# Varying an antibody against a Xanthomonadaceae peptidase inhibitor

The target was a peptidase inhibitor I78 family protein from Xanthomonadaceae.

Target sequence: MLSGCISSVGPRVSGSGRCSDESLHWAVGQPANEENMRRISRESGAGLVNPIGPDRSVQKDHRDDRLRVFIDANNVIQAARCE

Starting antibody Fv: VH: EVQLQQSGPELVKPGASVKMSCKASGYTSNNNLMHWVKQKPGQGLEWIGYIDPNTDRIKYNEKFKGKATLTSDKSSSTAYMELSSLTSEDSAVYYCARGFAFDYWGQGTLVTVSA VL: DIVMTQSPATLSVTPGDRVSLSCRASQSVGKALHWYRQKSHESPRLLIKYATISASGIPSRFSGSGSGSDFTLSINSVEPEDVGVYYCQNTYKETATFGSGTKLEIK

The predicted pose of the binder on its target:
């Protein structure tokens, strides 16, 4: 039985919200396609996934629930970091 | 294009410290890692560590902990490396390199440790 | 620590030859493997990143292949300007380790 908020739809991936990047090293050098980004999000357990393109700087702040995914101009994942 | 300009050569005595700089200019891509690399004469490349100027995160090769200290000044787009307790084994060219795949390299700083 | 083993140590070739340079990692590094050329008295220059992707401005005669622990840099037709030392390097797990290099010489 799928129980959720007011209106639950389809399969849902849930985590603790606390980000872990120890299992994400496989992603470096892979294309930032939908399949890989879904897998990264799921394996990280992050409540927030921020893709960071080649033209963006990141703010100097920290969140325990955030995964930053650095993507170059070739749509290649350069790093995935909980920060 | 990013350009990395390093400080000039250093001739120093054993036991002293040296601090070198790497200034980035022409900068338009994401401001990722600044790496430092050692190359002794006629030898290969050895990674020292990185500093992330956006987050101040630092990672050292264990071999260089206690030898190298990495800092940065975001307002001047300059990264620094200080080498302490110099010996002849520290005589080398030291490069800065920027990017996750070391996309851009400085021209190198020659350090010569001589009595 | 990941050990990067390059072979051969020295390669002497004639311009126009097709060559392959080998890099082996002691454990899987996925695609976090990069290739550099260093000409005499110059800084290294990135040729190939993430095993197979050409860096900006790199001639098409350079290509990379492999993933995991076995990687190859290929030069389809060697030119005299290609003389130098070629390094592989992994950036796996927030660290970096270079191979010992392959010296490419022209006869």

Every structure and binding outcome here was predicted by computer, and none was measured in an experiment.

## 1. H:N30M/M34N/N54D

The first variant made three heavy-chain swaps. (H: and L: mark the antibody's heavy and light chains, each numbered sequentially; unprefixed residues are the target's.) H:Asn30 had hydrogen-bonded to the backbones of Gly53 and Pro54, H:Asn54 had rested against Val58, and H:Met34 had no steady target contact.

The swaps left a stronger predicted binder, which became the template, the design on which further swaps were made. H:Met30 lost the hydrogen bonds but still touched Pro54, H:Asn34 stayed off the target, and H:Asp54 added a hydrogen bond to Val58's backbone. That bond may have helped, but no swap was tested alone.

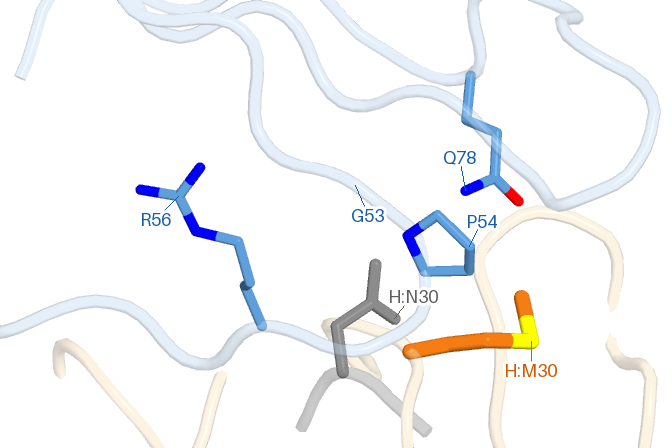
H:N30M near Gly53, Pro54, Arg56 and Gln78, with the old side chain gray, the new one orange and target residues blue. Dashes in these pictures mark polar contacts in a single prediction; the description keeps to bonds found in a majority of the models.

## 2. H:S29I/L33F and L:K31G

H:Ser29 had grazed Asp55 and Arg56, H:Leu33 had grazed Arg81, and L:Lys31 had lain against Gly29.

With these swaps, the antibody was expected to bind far less tightly, so the template stayed. No reliable bound structure emerged to show which change was responsible.

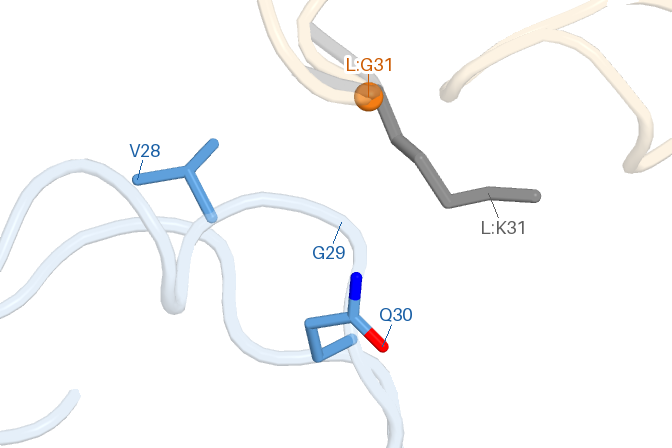
L:K31G near Val28, Gly29 and Gln30, laid onto the template's pose.

## 3. L:K31S

Here L:Lys31, which touched Gly29, alone became serine.

Against the template, this variant was predicted to bind much more weakly and was dropped. It could not be placed confidently on the target. Losing this lysine might therefore also have been enough to sink variant 2.

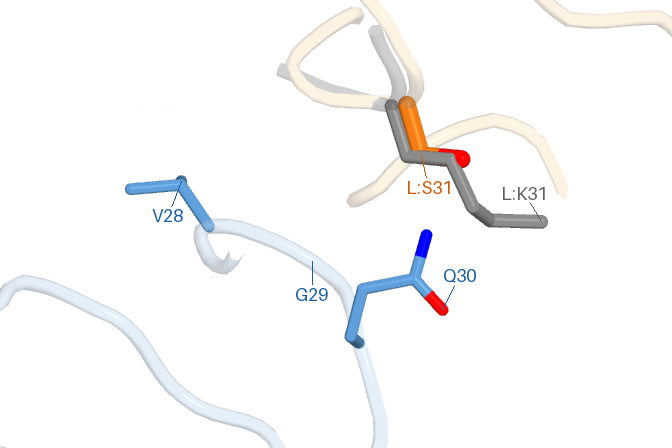
L:K31S beside Val28, Gly29 and Gln30, superimposed on the template's pose.

## 4. H:N31D

H:Asn31, in faint contact with Arg56, became aspartate.

Predicted affinity diminished, and the template stood. The aspartate found no steady partner, not even the oppositely charged Arg56. Perhaps the site preferred a neutral amide, which can donate hydrogen bonds as well as accept them.

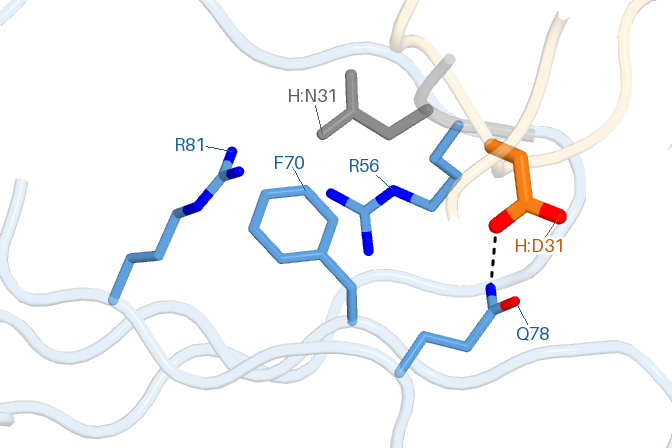
H:N31D with Arg56, Phe70, Gln78 and Arg81.

## 5. H:D103A

Alanine replaced H:Asp103, a CDR-H3 residue without a steady target contact.

The swap left an about equally good predicted binder and was not kept. The alanine also stayed clear of the target, suggesting the charge was dispensable. Hydrogen bonds appeared from H:Asn31 to Gly53's backbone and from L:Lys49 to Asn74, without evident benefit.

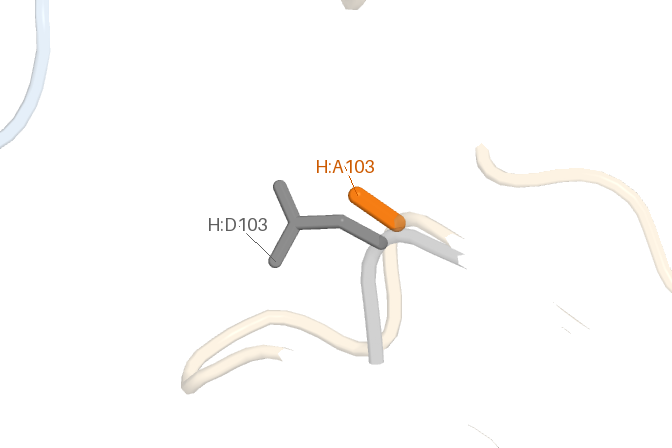
H:D103A, with no target residue close enough to draw.

## 6. L:Y92L

L:Tyr92, which leaned on His25 in a target helix, became leucine.

The antibody was expected to bind about as tightly, and the template kept its tyrosine. Leucine only brushed His25, while H:Asp54 gained contact with Ser57. An aromatic ring seemed optional in this template.

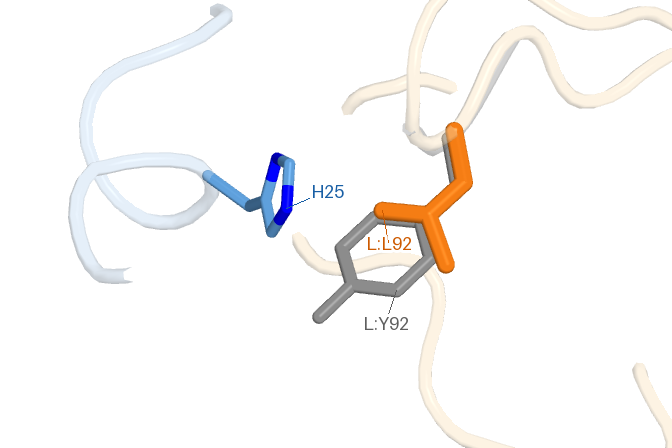
L:Y92L next to His25.

## 7. L:G30Y/E94D/T95K

L:Glu94 had rested against Arg81, while L:Gly30 and L:Thr95 had no steady target partners.

This variant was predicted to bind tighter than the template and replaced it. L:Tyr30 settled against Trp26, whereas L:Asp94 and L:Lys95 made no steady contact. H:Asp54 picked up Ser57, and L:Lys31 let go of Gly29. Burying aromatic surface against Trp26 was a plausible source of the gain, though the swaps were not separated.

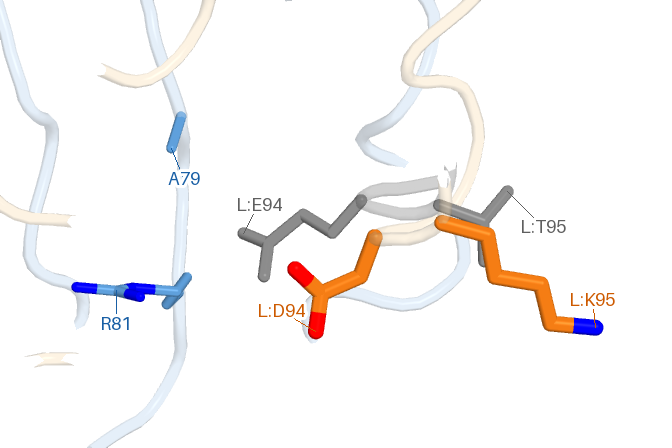
L:E94D/T95K with Ala79 and Arg81.

## 8. H:A101T

H:Ala101, in CDR-H3 but without a steady hold on the target, became threonine.

Predicted affinity improved, making this the new template. The threonine made no steady contact either. Elsewhere, H:Asn31 hydrogen-bonded to Gly53's backbone and L:Lys49 to Asn74, L:Lys31 regained Gly29, and L:Ile53 loosened from Val76. The branched side chain may have adjusted the loop, but the same hydrogen bonds brought no gain in variant 5, so the cause remained uncertain.

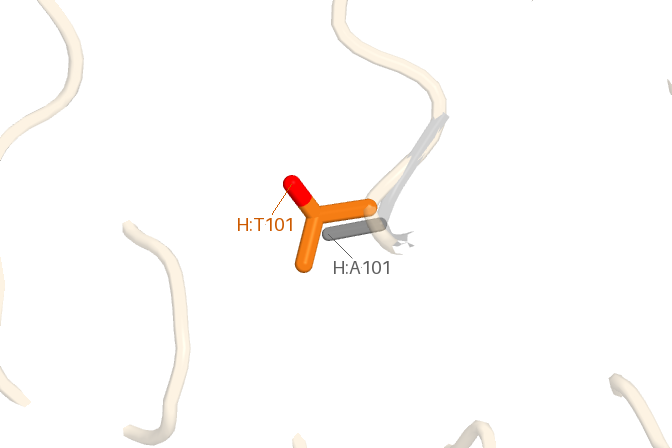
H:A101T, with no target residue within drawing range.

## 9. L:K31V

Valine took the place of L:Lys31, the neighbor of Gly29.

The swap left a far weaker predicted binder and was discarded. Valine still touched Gly29, but H:Arg57 lost its salt bridge to Glu83, and L:Tyr50 lost Gln78. Taken with the serine and glycine variants, this suggested that lysine's length or charge mattered more than the Gly29 contact itself.

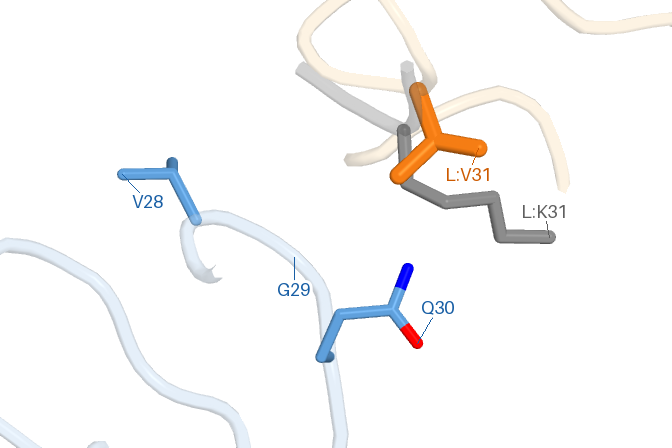
L:K31V alongside Val28, Gly29 and Gln30.

## 10. H:D56W/F100S and L:K93Q

H:Asp56 had formed a salt bridge with Lys60, H:Phe100 had nestled against Phe70, Gln78 and Ala79, and L:Lys93 had touched His25.

With these swaps, binding was expected to be much looser, and the template stayed. The complex could not be modelled confidently. Removing both a charge pair and a ring covering the target's strands was probably costly, though the blame could not be divided.

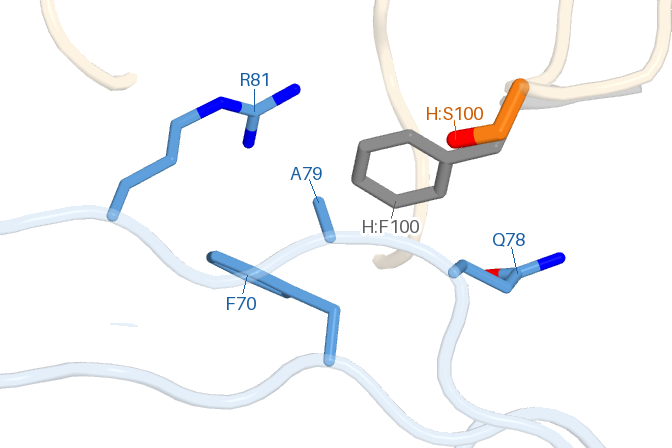
H:F100S with Phe70, Gln78, Ala79 and Arg81.

## 11. H:L33Y

H:Leu33, which only just reached Arg81, became tyrosine.

Compared with the template, the variant was predicted to bind more weakly and was set aside. Tyrosine pressed against Arg81 and hydrogen-bonded to it, but H:Tyr50 lost its own bond to that arginine, and H:Asn31 lost Gly53 and Phe70. The larger ring seemingly displaced more than it added.

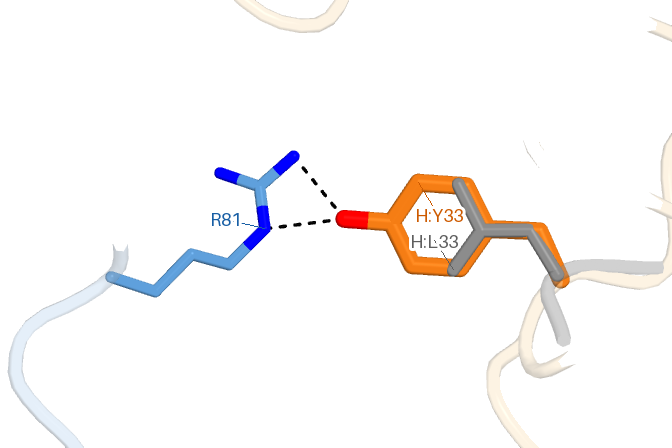
H:L33Y beside Arg81.

## 12. L:Y92T

L:Tyr92, still lying against His25, became threonine.

Computed affinity fell sharply, and the swap was rejected. Threonine scarcely reached His25, and L:Lys49 lost its bond to Asn74. L:Tyr30 gained contact with His25 and H:Tyr27 hydrogen-bonded to Asp55, apparently without compensating. Threonine may have been too short or too polar here.

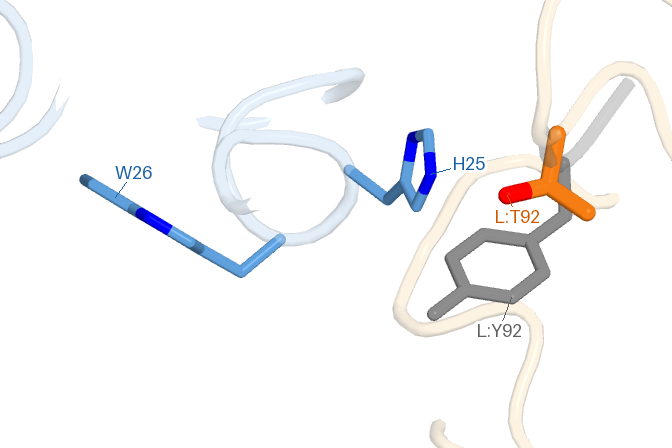
L:Y92T with His25 and Trp26.

## 13. L:Y92L

Leucine again replaced L:Tyr92 at His25, now in the template from variant 8.

This time it left a weaker predicted binder, so tyrosine stayed. Leucine and L:Tyr30 both touched His25, and L:Ile53 regained Val76, but H:Asn31 lost Gly53 and Phe70. The contrast with variant 6 suggested that the intervening swaps had made the ring more valuable.

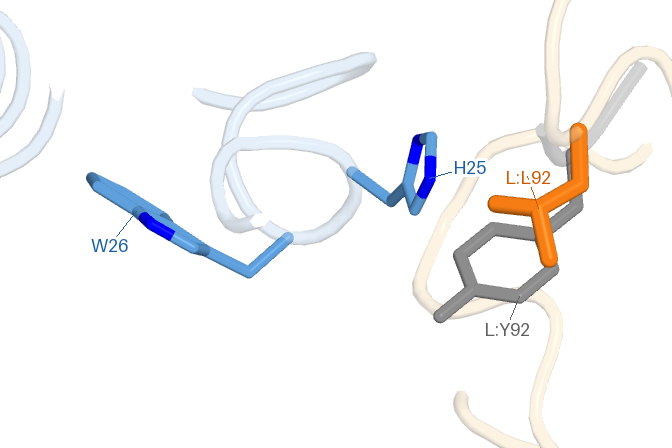
L:Y92L near His25 and Trp26.

## 14. H:N31I/R57D/F100T

H:Asn31 had bonded to Gly53's backbone and touched Phe70. H:Arg57 had paired with Glu83 while lying against the like-charged Arg81, and H:Phe100 had covered Phe70, Gln78 and Ala79.

The antibody was expected to bind far less tightly, and the template held. No dependable pose was found. An aspartate facing Glu83, a lost amide and a missing ring were all possible causes.

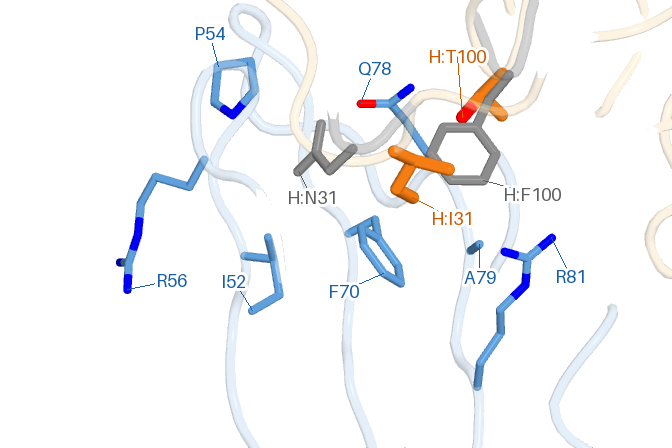
H:N31I/F100T laid onto the template's pose, with target residues including Pro54, Phe70, Gln78 and Ala79.

## 15. L:T91P

Proline replaced L:Thr91, which had no steady target contact.

Relative to the template, the variant was predicted to bind far more weakly and was dropped. Proline skimmed Val28, H:Leu33 closed on Arg81, and L:Tyr30 reached His25. However, H:Asp52 lost its salt bridge to Arg81, and H:Asp54 lost Ser57 and its hydrogen bond to Val58. Proline's rigid backbone may have reshaped CDR-L3 and disturbed the heavy chain's fit.

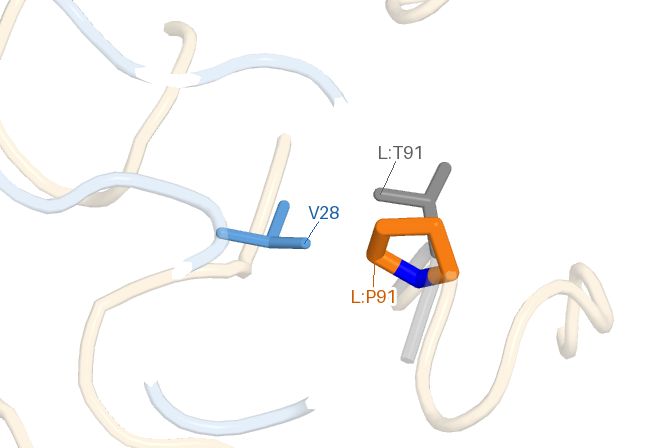
L:T91P next to Val28.

## 16. H:S29D/N31Q and L:K93H

H:Ser29 had brushed Asp55, H:Asn31 had engaged Gly53 and Phe70, and L:Lys93 had rested on His25.

Modelled affinity dropped steeply, leaving the template in place. The antibody shifted on the target: L:His93 kept His25, but H:Asp29 only grazed Pro54, and H:Gln31 only grazed Pro54 and Gln78. Repulsion from Asp55 or glutamine's extra length could have contributed.

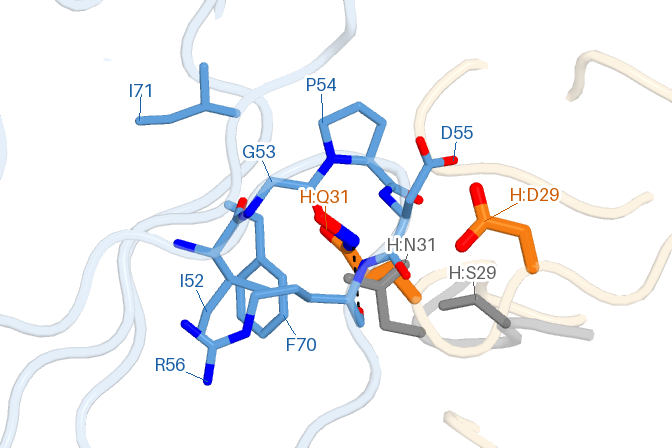
H:S29D/N31Q with target residues including Gly53, Pro54, Asp55 and Phe70.

## 17. L:Y30G/I53L/D94N

L:Tyr30 had lain against Trp26, and L:Ile53 had skimmed Asn74 and Val76. In this template, L:Asp94 had formed a salt bridge with Arg81.

The swaps left a much weaker predicted binder and were not kept. L:Gly30 lost Trp26, L:Leu53 hardly reached Val76, and L:Asn94 held Arg81 by only a hydrogen bond. H:Arg57 no longer lay against Arg81, and L:Lys49 lost Asn74. The missing ring and charge pair were likely contributors, though neither was isolated.

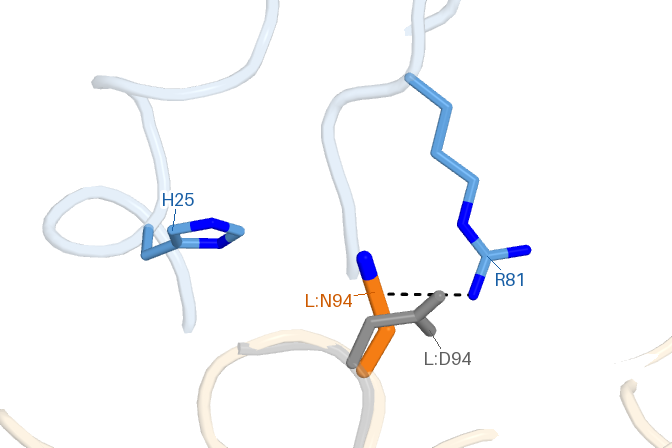
L:D94N with His25 and Arg81.

## What the predictions favored

The best design was variant 8, carrying H:N30M/M34N/N54D/A101T and L:G30Y/E94D/T95K. It had a confidently modelled interface and was predicted to bind far better than the start.

Final sequence: VH: EVQLQQSGPELVKPGASVKMSCKASGYTSMNNLNHWVKQKPGQGLEWIGYIDPDTDRIKYNEKFKGKATLTSDKSSSTAYMELSSLTSEDSAVYYCARGFTFDYWGQGTLVTVSA VL: DIVMTQSPATLSVTPGDRVSLSCRASQSVYKALHWYRQKSHESPRLLIKYATISASGIPSRFSGSGSGSDFTLSINSVEPEDVGVYYCQNTYKDKATFGSGTKLEIK

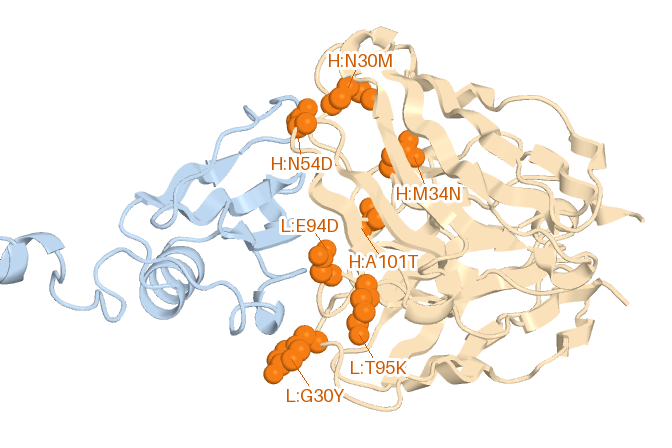
The final complex, with the target pale blue, the antibody pale orange and side chains that differ from the start as orange spheres.

The predictions favored aromatic rings across the interface: H:Phe100 over Phe70, Gln78 and Ala79; L:Tyr50 against Val28, Gly29, Val76 and Gln78; and L:Tyr92 and L:Tyr30 on the helical His25 and Trp26. The favored design also matched charges, with H:Asp52 and L:Asp94 at Arg81, H:Asp56 at Lys60, H:Arg57 at Glu83 and L:Lys49 at Asp72, while H:Asp54 bonded to Val58's backbone. Most of these roles were inferred from contacts or combined swaps.

Single swaps more directly supported lysine at L:31, asparagine at H:31, tyrosine at L:92 and threonine at H:101. The predictions disfavored shortening L:Lys31, crowding Arg81 with tyrosine at H:33, placing proline at L:91, and stripping out rings and salt bridges together.